Student: The target is acylphosphatase from Enterococcus dongliensis: MKMHFNITGRVQGVGFRYTTYQLAVEIGVTGTVKNEADGSVTIEAVGTSEQIEQFLTRLKNPQNPFAKVKHIEQYEDPTIKDFDKFSVVY

The starting binder is a nanobody, numbered sequentially along its chain: QVQLQESGGGLVAAGGSLRLSCAASGNLSRIDTVGWYRQAPGKERELVASILRSGGTEYADSVKGRFTISRDNAKNTVYLAMASLKPEDTAVYYCAALRINPSGEDGEGGSPTFYWGQGTQVTVSS

Here is the predicted structure of the unmutated complex.
């Protein structure tokens, strides 16, 4: 399953990309996380349907006291490439 | 390590003002985000205001227009100016700080470390 996420809220400058990376490694999701110029965060995620569901649920659950997820836009995108790991990108 | 010490709390009448200070040990300029949380009796700790190293600010809707966060890196201090105080602002106020280990082109791709102060009581009488 290959998913595109765009996340808005207090998600830049608060360590959100790194905590997203740690979560992805823990669950076994591969892909990328990137800060966007408009203040949002974009994630490309590849995994099983169960892994993606767990990943999304935990993304919404604030462990980081300064991060706040306000909205997640999501859709399946079969054009997402396969990844060997999950990476913070720039 | 960073240690945070709050001050400036106390008892104030409704409509009054207070200024909280958060003094940091170490170099505040290395701290990416500093903020204020509050916890009222029987409630969860909530974010009140935060300020980035760059000066960008965020406020809880309940305090917007009444509270102002600022930071003075030369004094290693963050301030919360509170005006038009209401009884519902009564809480213990905690300073919190975030350091992100520098990584990547934007310097913000690394691991976060969080620091908390001991808290200062603010009581607003009706």
């Amino acid at each position: 399953m290959k998913m595109h996420f765009n996340i808005t809220g207090r998600v830049q400058g608060v360590g959100f990309r790194y905590t997203t990376y740690q979560l992805a490694v823990e669950i076994g999701v591969t892909g990328t996380v990137k800060n966007e110029a408009d203040g949002s965060v974009t994630i490309e995620a590849v995994g099983t349907s169960e892994q993606i569901e767990q990943f999304l649920t935990r993304l919404k659950n604030p462990q980081n006291p300064f991060a706040k997820v306000k909205h997640i836009e999501q859709y399946e995108d079969p054009t997402i490439k396969d990844f060997d790991k999950f990476s913070v990108v720039y | 390590q960073v240690q945070l010490q709050e001050s400036g709390g106390g008892l104030v009448a409704a409509g009054g003002s207070l200024r909280l200070s958060c003094a940091a040990s170490g170099n505040l300029s290395r701290i990416d985000t500093v903020g204020w949380y509050r916890q009222a009796p029987g409630k969860e700790r909530e974010l009140v205001a935060s300020i980035l190293r760059s000066g960008g600010t965020e406020y809880a809707d309940s305090v917007k227009g009444r509270f102002t966060i600022s930071r003075d890196n030369a004094k290693n201090t963050v301030y919360l100016a509170m005006a038009s105080l209401k009884p519902e602002d009564t809480a213990v106020y905690y300073c919190a700080a975030l350091r992100i280990n520098p990584s990547g082109e934007d310097g913000e791709g690394g691991s976060p470390t969080f620091y908390w102060g001991q808290g200062t009581q603010v009581t607003v009488s009706s």

Tutor: All the structures and outcomes here are computed predictions, untested by experiment.

Student: In the binder's CDR3, A96 packs against the target's F66. Does A96F weaken or strengthen the grip?

Tutor: The prediction is that it weakens it. The mutant has no reliable docked position, so there are no new contacts to read. A rigid aromatic ring may be too bulky where a methyl group sat.

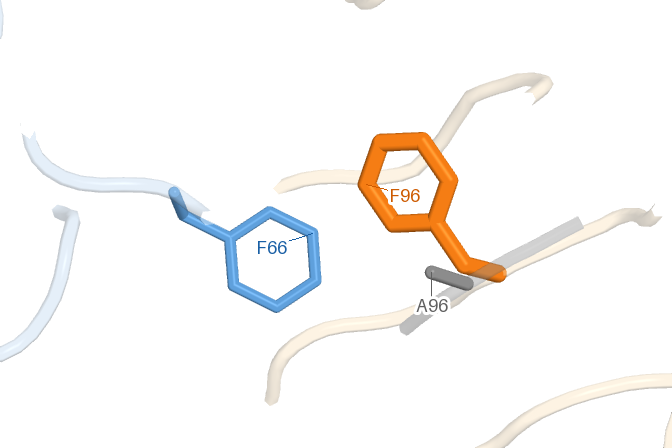
A96F beside the target's F66, with the old side chain gray, the new one orange and target residues blue. The close-ups each come from a single predicted structure, whose polar contacts are dashed; the discussion ignores those that don't recur across predictions.

Student: The binder's F114, in CDR3, lies against the target's N64, P65 and F66. Is my colleague right that F114T binds more poorly than the running best?

Tutor: No, predicted binding is comparable, and the starting design stays. Threonine reaches only P65. The contacts don't explain why losing the other two costs so little.

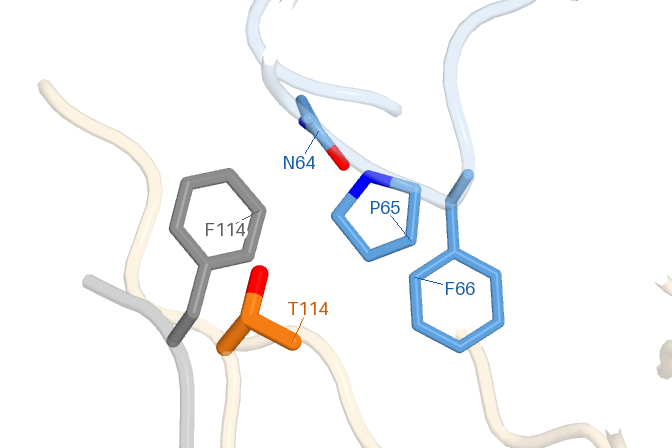
F114T with the target's N64, P65 and F66.

Student: S50 in CDR2 touches the target's F66. In CDR3, S111 touches the target's Y18, and P112 its G15, Y18 and T19. Is the S50E, S111M, P112I mutant a better binder?

Tutor: No, it is predicted to be poorer, with no convincing binding pose. A charge beside a phenyl ring or the loss of proline's stiffness could hurt, but the three changes can't be separated.

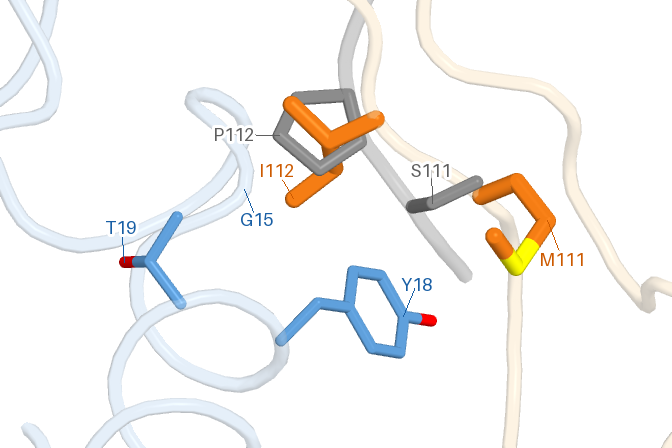
P112I and S111M with the target's G15, Y18 and T19.

Student: Characterise the effect of L98F. This CDR3 leucine packs against the target's V14 and F66.

Tutor: Unfavourable: predicted binding suffers, and the complex becomes uncertain. Both side chains are hydrophobic, so the likely trouble is fitting a broad, flat ring between those two target residues.

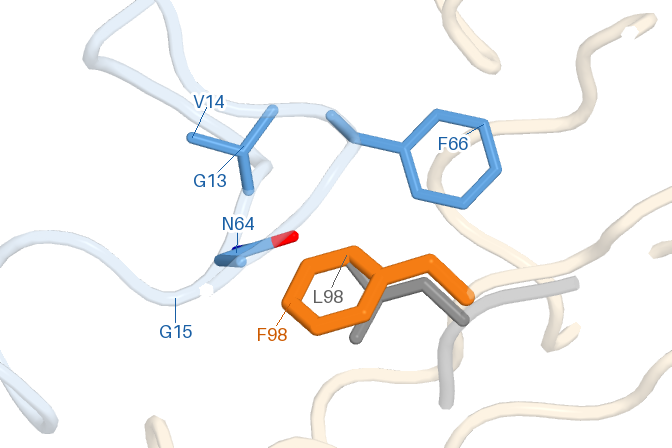
L98F with the target's G13, V14, G15, N64 and F66.

Student: I100 in CDR3 rests on the target's G13, V14 and G15. If I introduce I100L, does binding go down?

Tutor: Yes, it is predicted to drop, and no dependable pose emerges. Leucine is the same size but branches farther from the backbone. Glycines expose the target's main chain, and isoleucine's shape may fit it more closely.

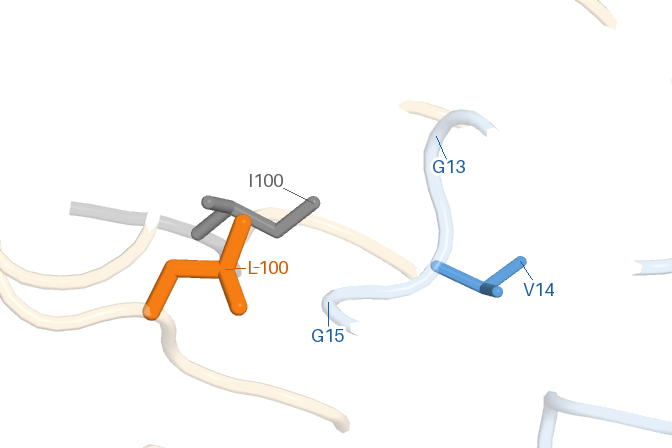
I100L with the target's G13, V14 and G15.

Student: Back at the binder's A96, which touches the target's F66, what is your best estimate for A96L?

Tutor: It strengthens binding, by this estimate, and becomes the running best. Leucine contacts both P65 and F66 on the target. The binder's L47 also gains contact with F66, and its E58 forms a salt bridge to the target's K70. Leucine probably fills space that alanine leaves empty, while fitting where phenylalanine does not.

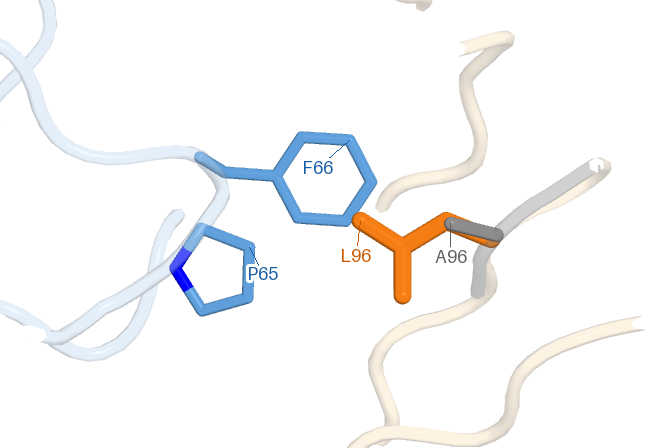
A96L with the target's P65 and F66.

Student: G107 in CDR3 has no lasting contact with the target. Does G107P loosen or tighten the grip?

Tutor: It tightens it in the prediction, so it joins A96L in the running best. Proline packs against Y90, the target's last residue, while the binder's E105 largely loses that contact. Proline offers a nonpolar surface to the tyrosine ring and may also steady this long loop.

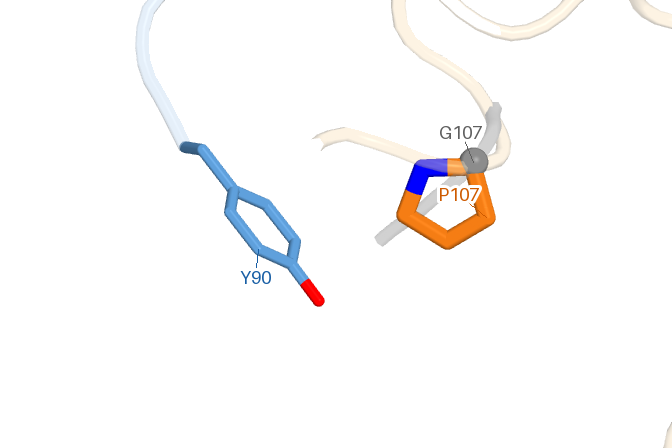
G107P with the target's Y90.

Student: The binder's F114 still covers the target's N64, P65 and F66. My colleague expects F114V to bind more poorly than the running best. Is that so?

Tutor: Yes, far more poorly, as modelled. Valine keeps only P65, which the binder's W116 now touches too. The binder's L47, I100 and P107 lose the target's F66, G15 and Y90 respectively. Threonine is similar in size and was tolerated in the starting design, so the ring's importance may depend on the surrounding changes.

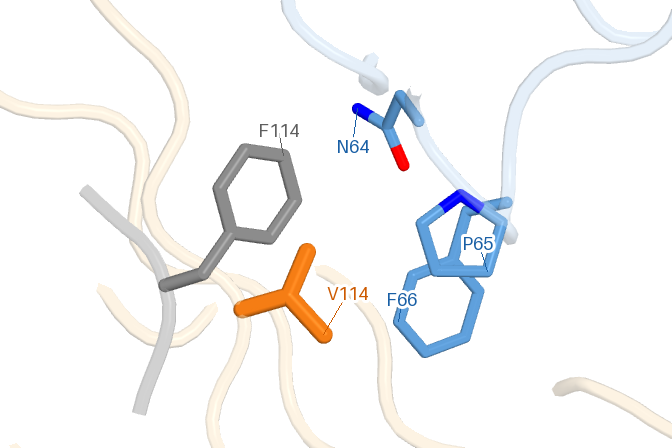
F114V with the target's N64, P65 and F66.

Student: T33 in CDR1 hydrogen-bonds to the target's G13 backbone and touches its F66. In CDR3, G109 grazes the target's R17, Y18 and V88, while P112 meets its G15 and Y18. Does combining T33V, G109S and P112M give a better binder?

Tutor: No, a poorer one is predicted. Valine touches the target's V14 and F66 without the hydrogen bond, serine makes no steady contact, and methionine keeps proline's partners. The binder's G110 gains a backbone hydrogen bond to Y18, but its I100 leaves G13, and its D106 and E108 lose their bonds to R17. CDR3 seems to shift, though no single change can be blamed.

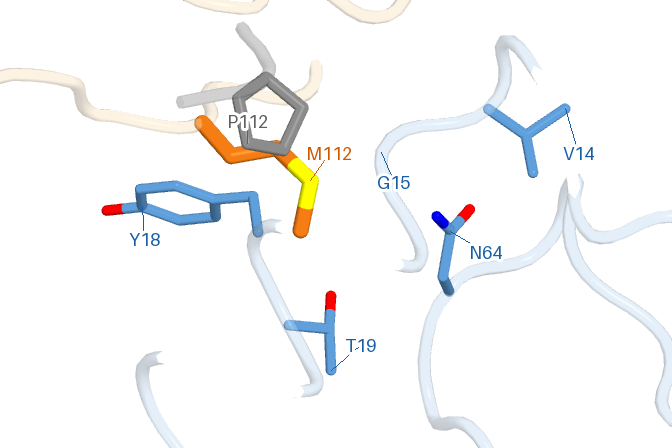
P112M with the target's V14, G15, Y18, T19 and N64.

Student: Then characterise T33V alone, at the threonine that bonds to the target's G13 and touches its F66.

Tutor: Strongly unfavourable: computed binding falls a long way. Valine packs against the target's V14 and F66. It has nearly threonine's shape but lacks the hydroxyl, which points to the backbone hydrogen bond as the important loss.

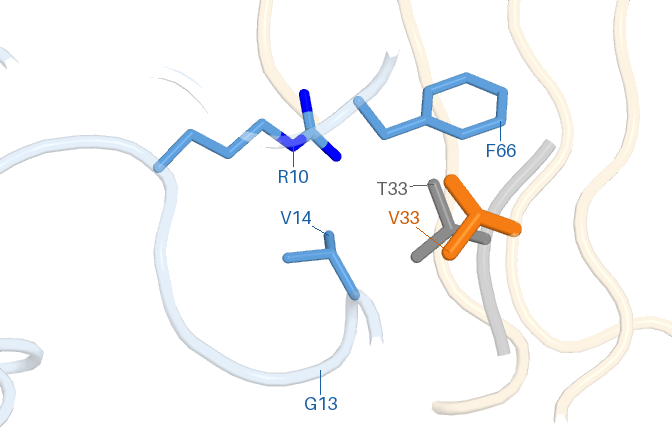
T33V with the target's R10, G13, V14 and F66.

Student: E105 in CDR3 now only brushes the target's Y90. If I introduce E105R, does binding go down?

Tutor: No, it is expected to hold steady, and the running best is unchanged. Arginine packs against Y90, and the binder's W116 picks up the target's P65. Since reversing the charge matters so little, this position is probably peripheral.

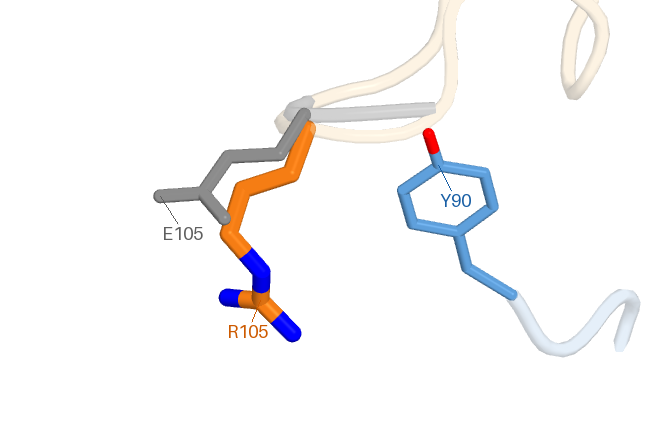
E105R with the target's Y90.

Student: What is your estimate for P112M alone, replacing the proline against the target's G15 and Y18?

Tutor: It greatly weakens binding, by this estimate, and the binder has no trustworthy placement. Proline probably shapes CDR3 while presenting a compact ring to Y18. The contacts don't explain why this change and T33V each fare worse alone than together with G109S.

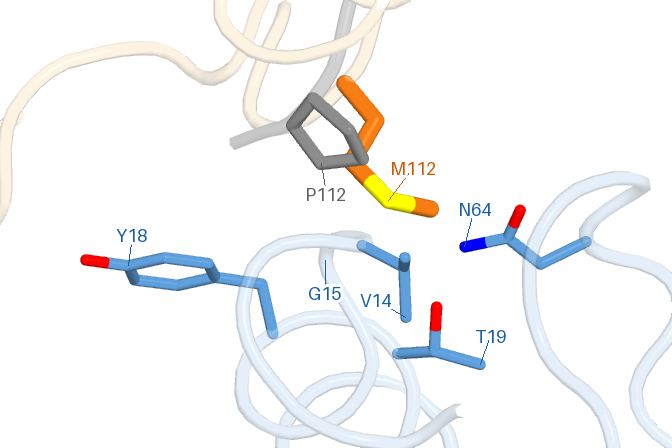
P112M with the target's V14, G15, Y18, T19 and N64.

Student: The binder's P107 touches the target's Y90, G109 skims its R17, Y18 and V88, and P112 meets its G15 and Y18. Do P107I, G109N and P112M together weaken or strengthen the grip?

Tutor: They are predicted to weaken it greatly. Isoleucine meets R17, Y18 and V88 instead of Y90, asparagine finds no stable partner, and methionine retains G15 and Y18. The binder's L52 gains the target's G13, but its I100 loses G13 and V14, and its D106 loses the salt bridge to R17. Removing two prolines may reshape the loop, though P112M alone could account for the drop.

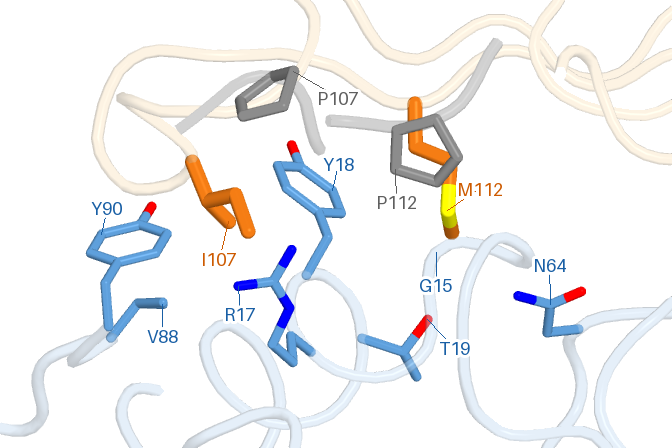
P112M and P107I with the target's G15, R17, Y18, T19, N64, V88 and Y90.

Student: The binder's I100 still lies along the target's G13, V14 and G15. With A96L and G107P in place, is my colleague right that I100L binds more poorly?

Tutor: Yes, and the predicted loss is large. Leucine only grazes G13 and G15, and the binder's D106 loses both R17 and Y90 on the target. With the same direction in two backgrounds, isoleucine's branching seems to matter, perhaps for seating the rest of CDR3.

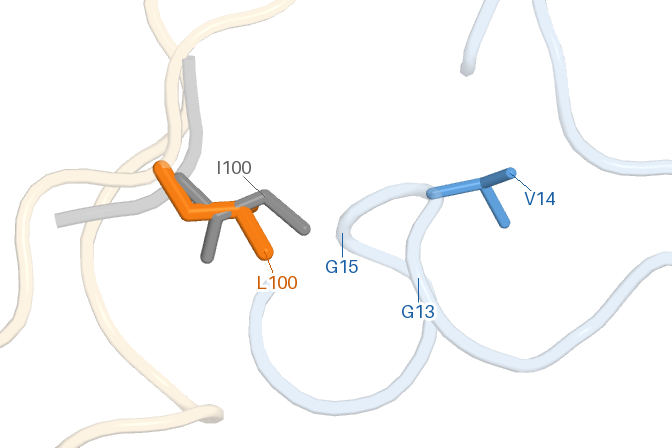
I100L with the target's G13, V14 and G15.

Student: S50 in CDR2 touches the target's F66. Is the S50L mutant a better binder than the running best?

Tutor: Yes, it is predicted to be better, and S50L is carried forward. Leucine keeps F66 and also reaches R10, on a target strand. It likely suits the phenyl ring and arginine's hydrocarbon stem better than a small polar serine does.

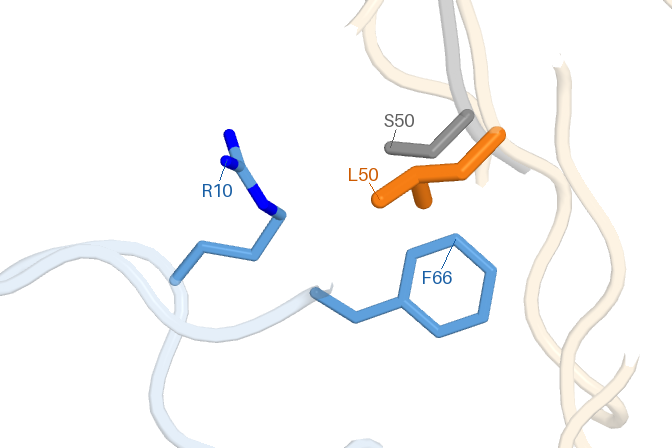
S50L with the target's R10 and F66.

Student: Characterise G110K. This CDR3 glycine hardly touches Y18, on a target helix.

Tutor: Unfavourable: modelled binding suffers. Lysine packs against Y18, and the binder's I100, E108 and P112 gain the target's Y18, K85 and T19 respectively, E108 through a salt bridge. But I100 loses G13, V14 and G15. The new contacts seem to come from a rearranged loop that gives up a more valuable fit.

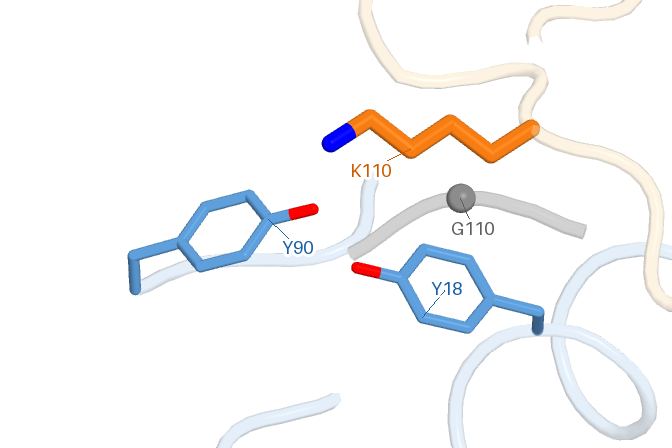
G110K with the target's Y18 and Y90.

Student: E58 in CDR2 packs against the target's R10 and forms a salt bridge with it. In CDR3, E105 brushes the target's Y90 and S111 touches its Y18. If I introduce E58D, E105R and S111T, does binding go down?

Tutor: No, it is predicted to go up, and all three are kept. Aspartate retains the salt bridge without the packing, arginine lies against Y90, and threonine stays on Y18. A shorter acid or an added methyl might improve the fit, but neither is isolated, and E105R alone was neutral earlier.

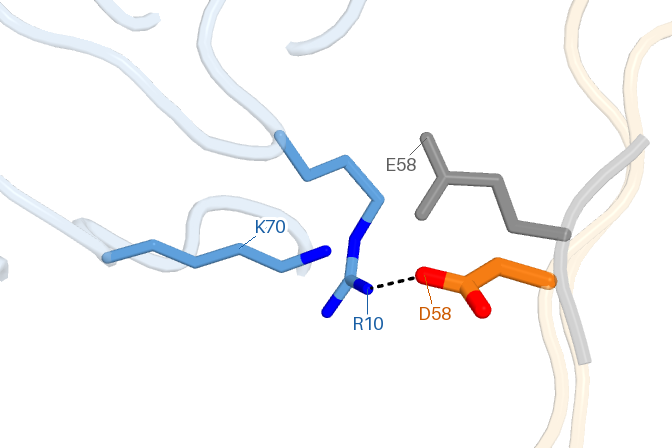
E58D with the target's R10 and K70.

Student: Which design is best overall, and what does this target want from a binder?

Tutor: That last mutant, carrying S50L, E58D, A96L, E105R, G107P and S111T. It is predicted to bind far better than the start, with a confidently modelled interface: QVQLQESGGGLVAAGGSLRLSCAASGNLSRIDTVGWYRQAPGKERELVALILRSGGTDYADSVKGRFTISRDNAKNTVYLAMASLKPEDTAVYYCLALRINPSGRDPEGGTPTFYWGQGTQVTVSS

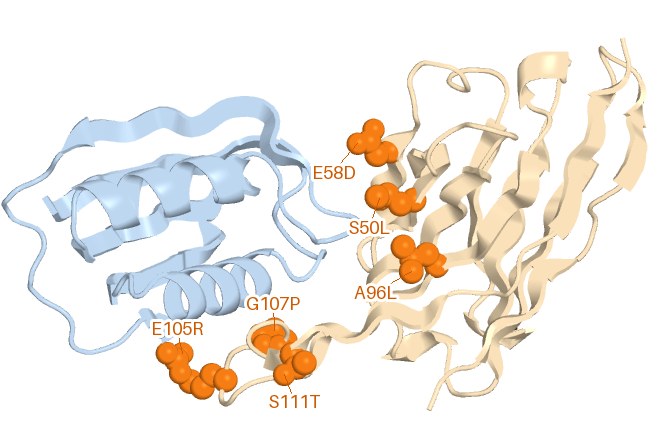
The final complex, with the target pale blue, the binder pale orange and side chains that differ from the start as orange spheres.

The predictions favor hydrophobic cover around the target's P65 and F66: leucines at binder positions 50, 96 and 98, with F114 retained and the framework's L47 and Y37 alongside. Against the target's G13 to G15 loop, they favor isoleucine at 100 and threonine's hydrogen bond at 33. Prolines at 107 and 112 suit the target's Y90 and Y18, and acids at binder positions 58 and 106 pair with its R10 and R17. Position 105 tolerates either charge.

They disfavor phenylalanine at 96 or 98, valine at 33 or 114, leucine at 100, lysine at 110 and methionine at 112. Extra contacts appear to be a poor trade when they pull the binder's I100 off the target's glycine-rich loop.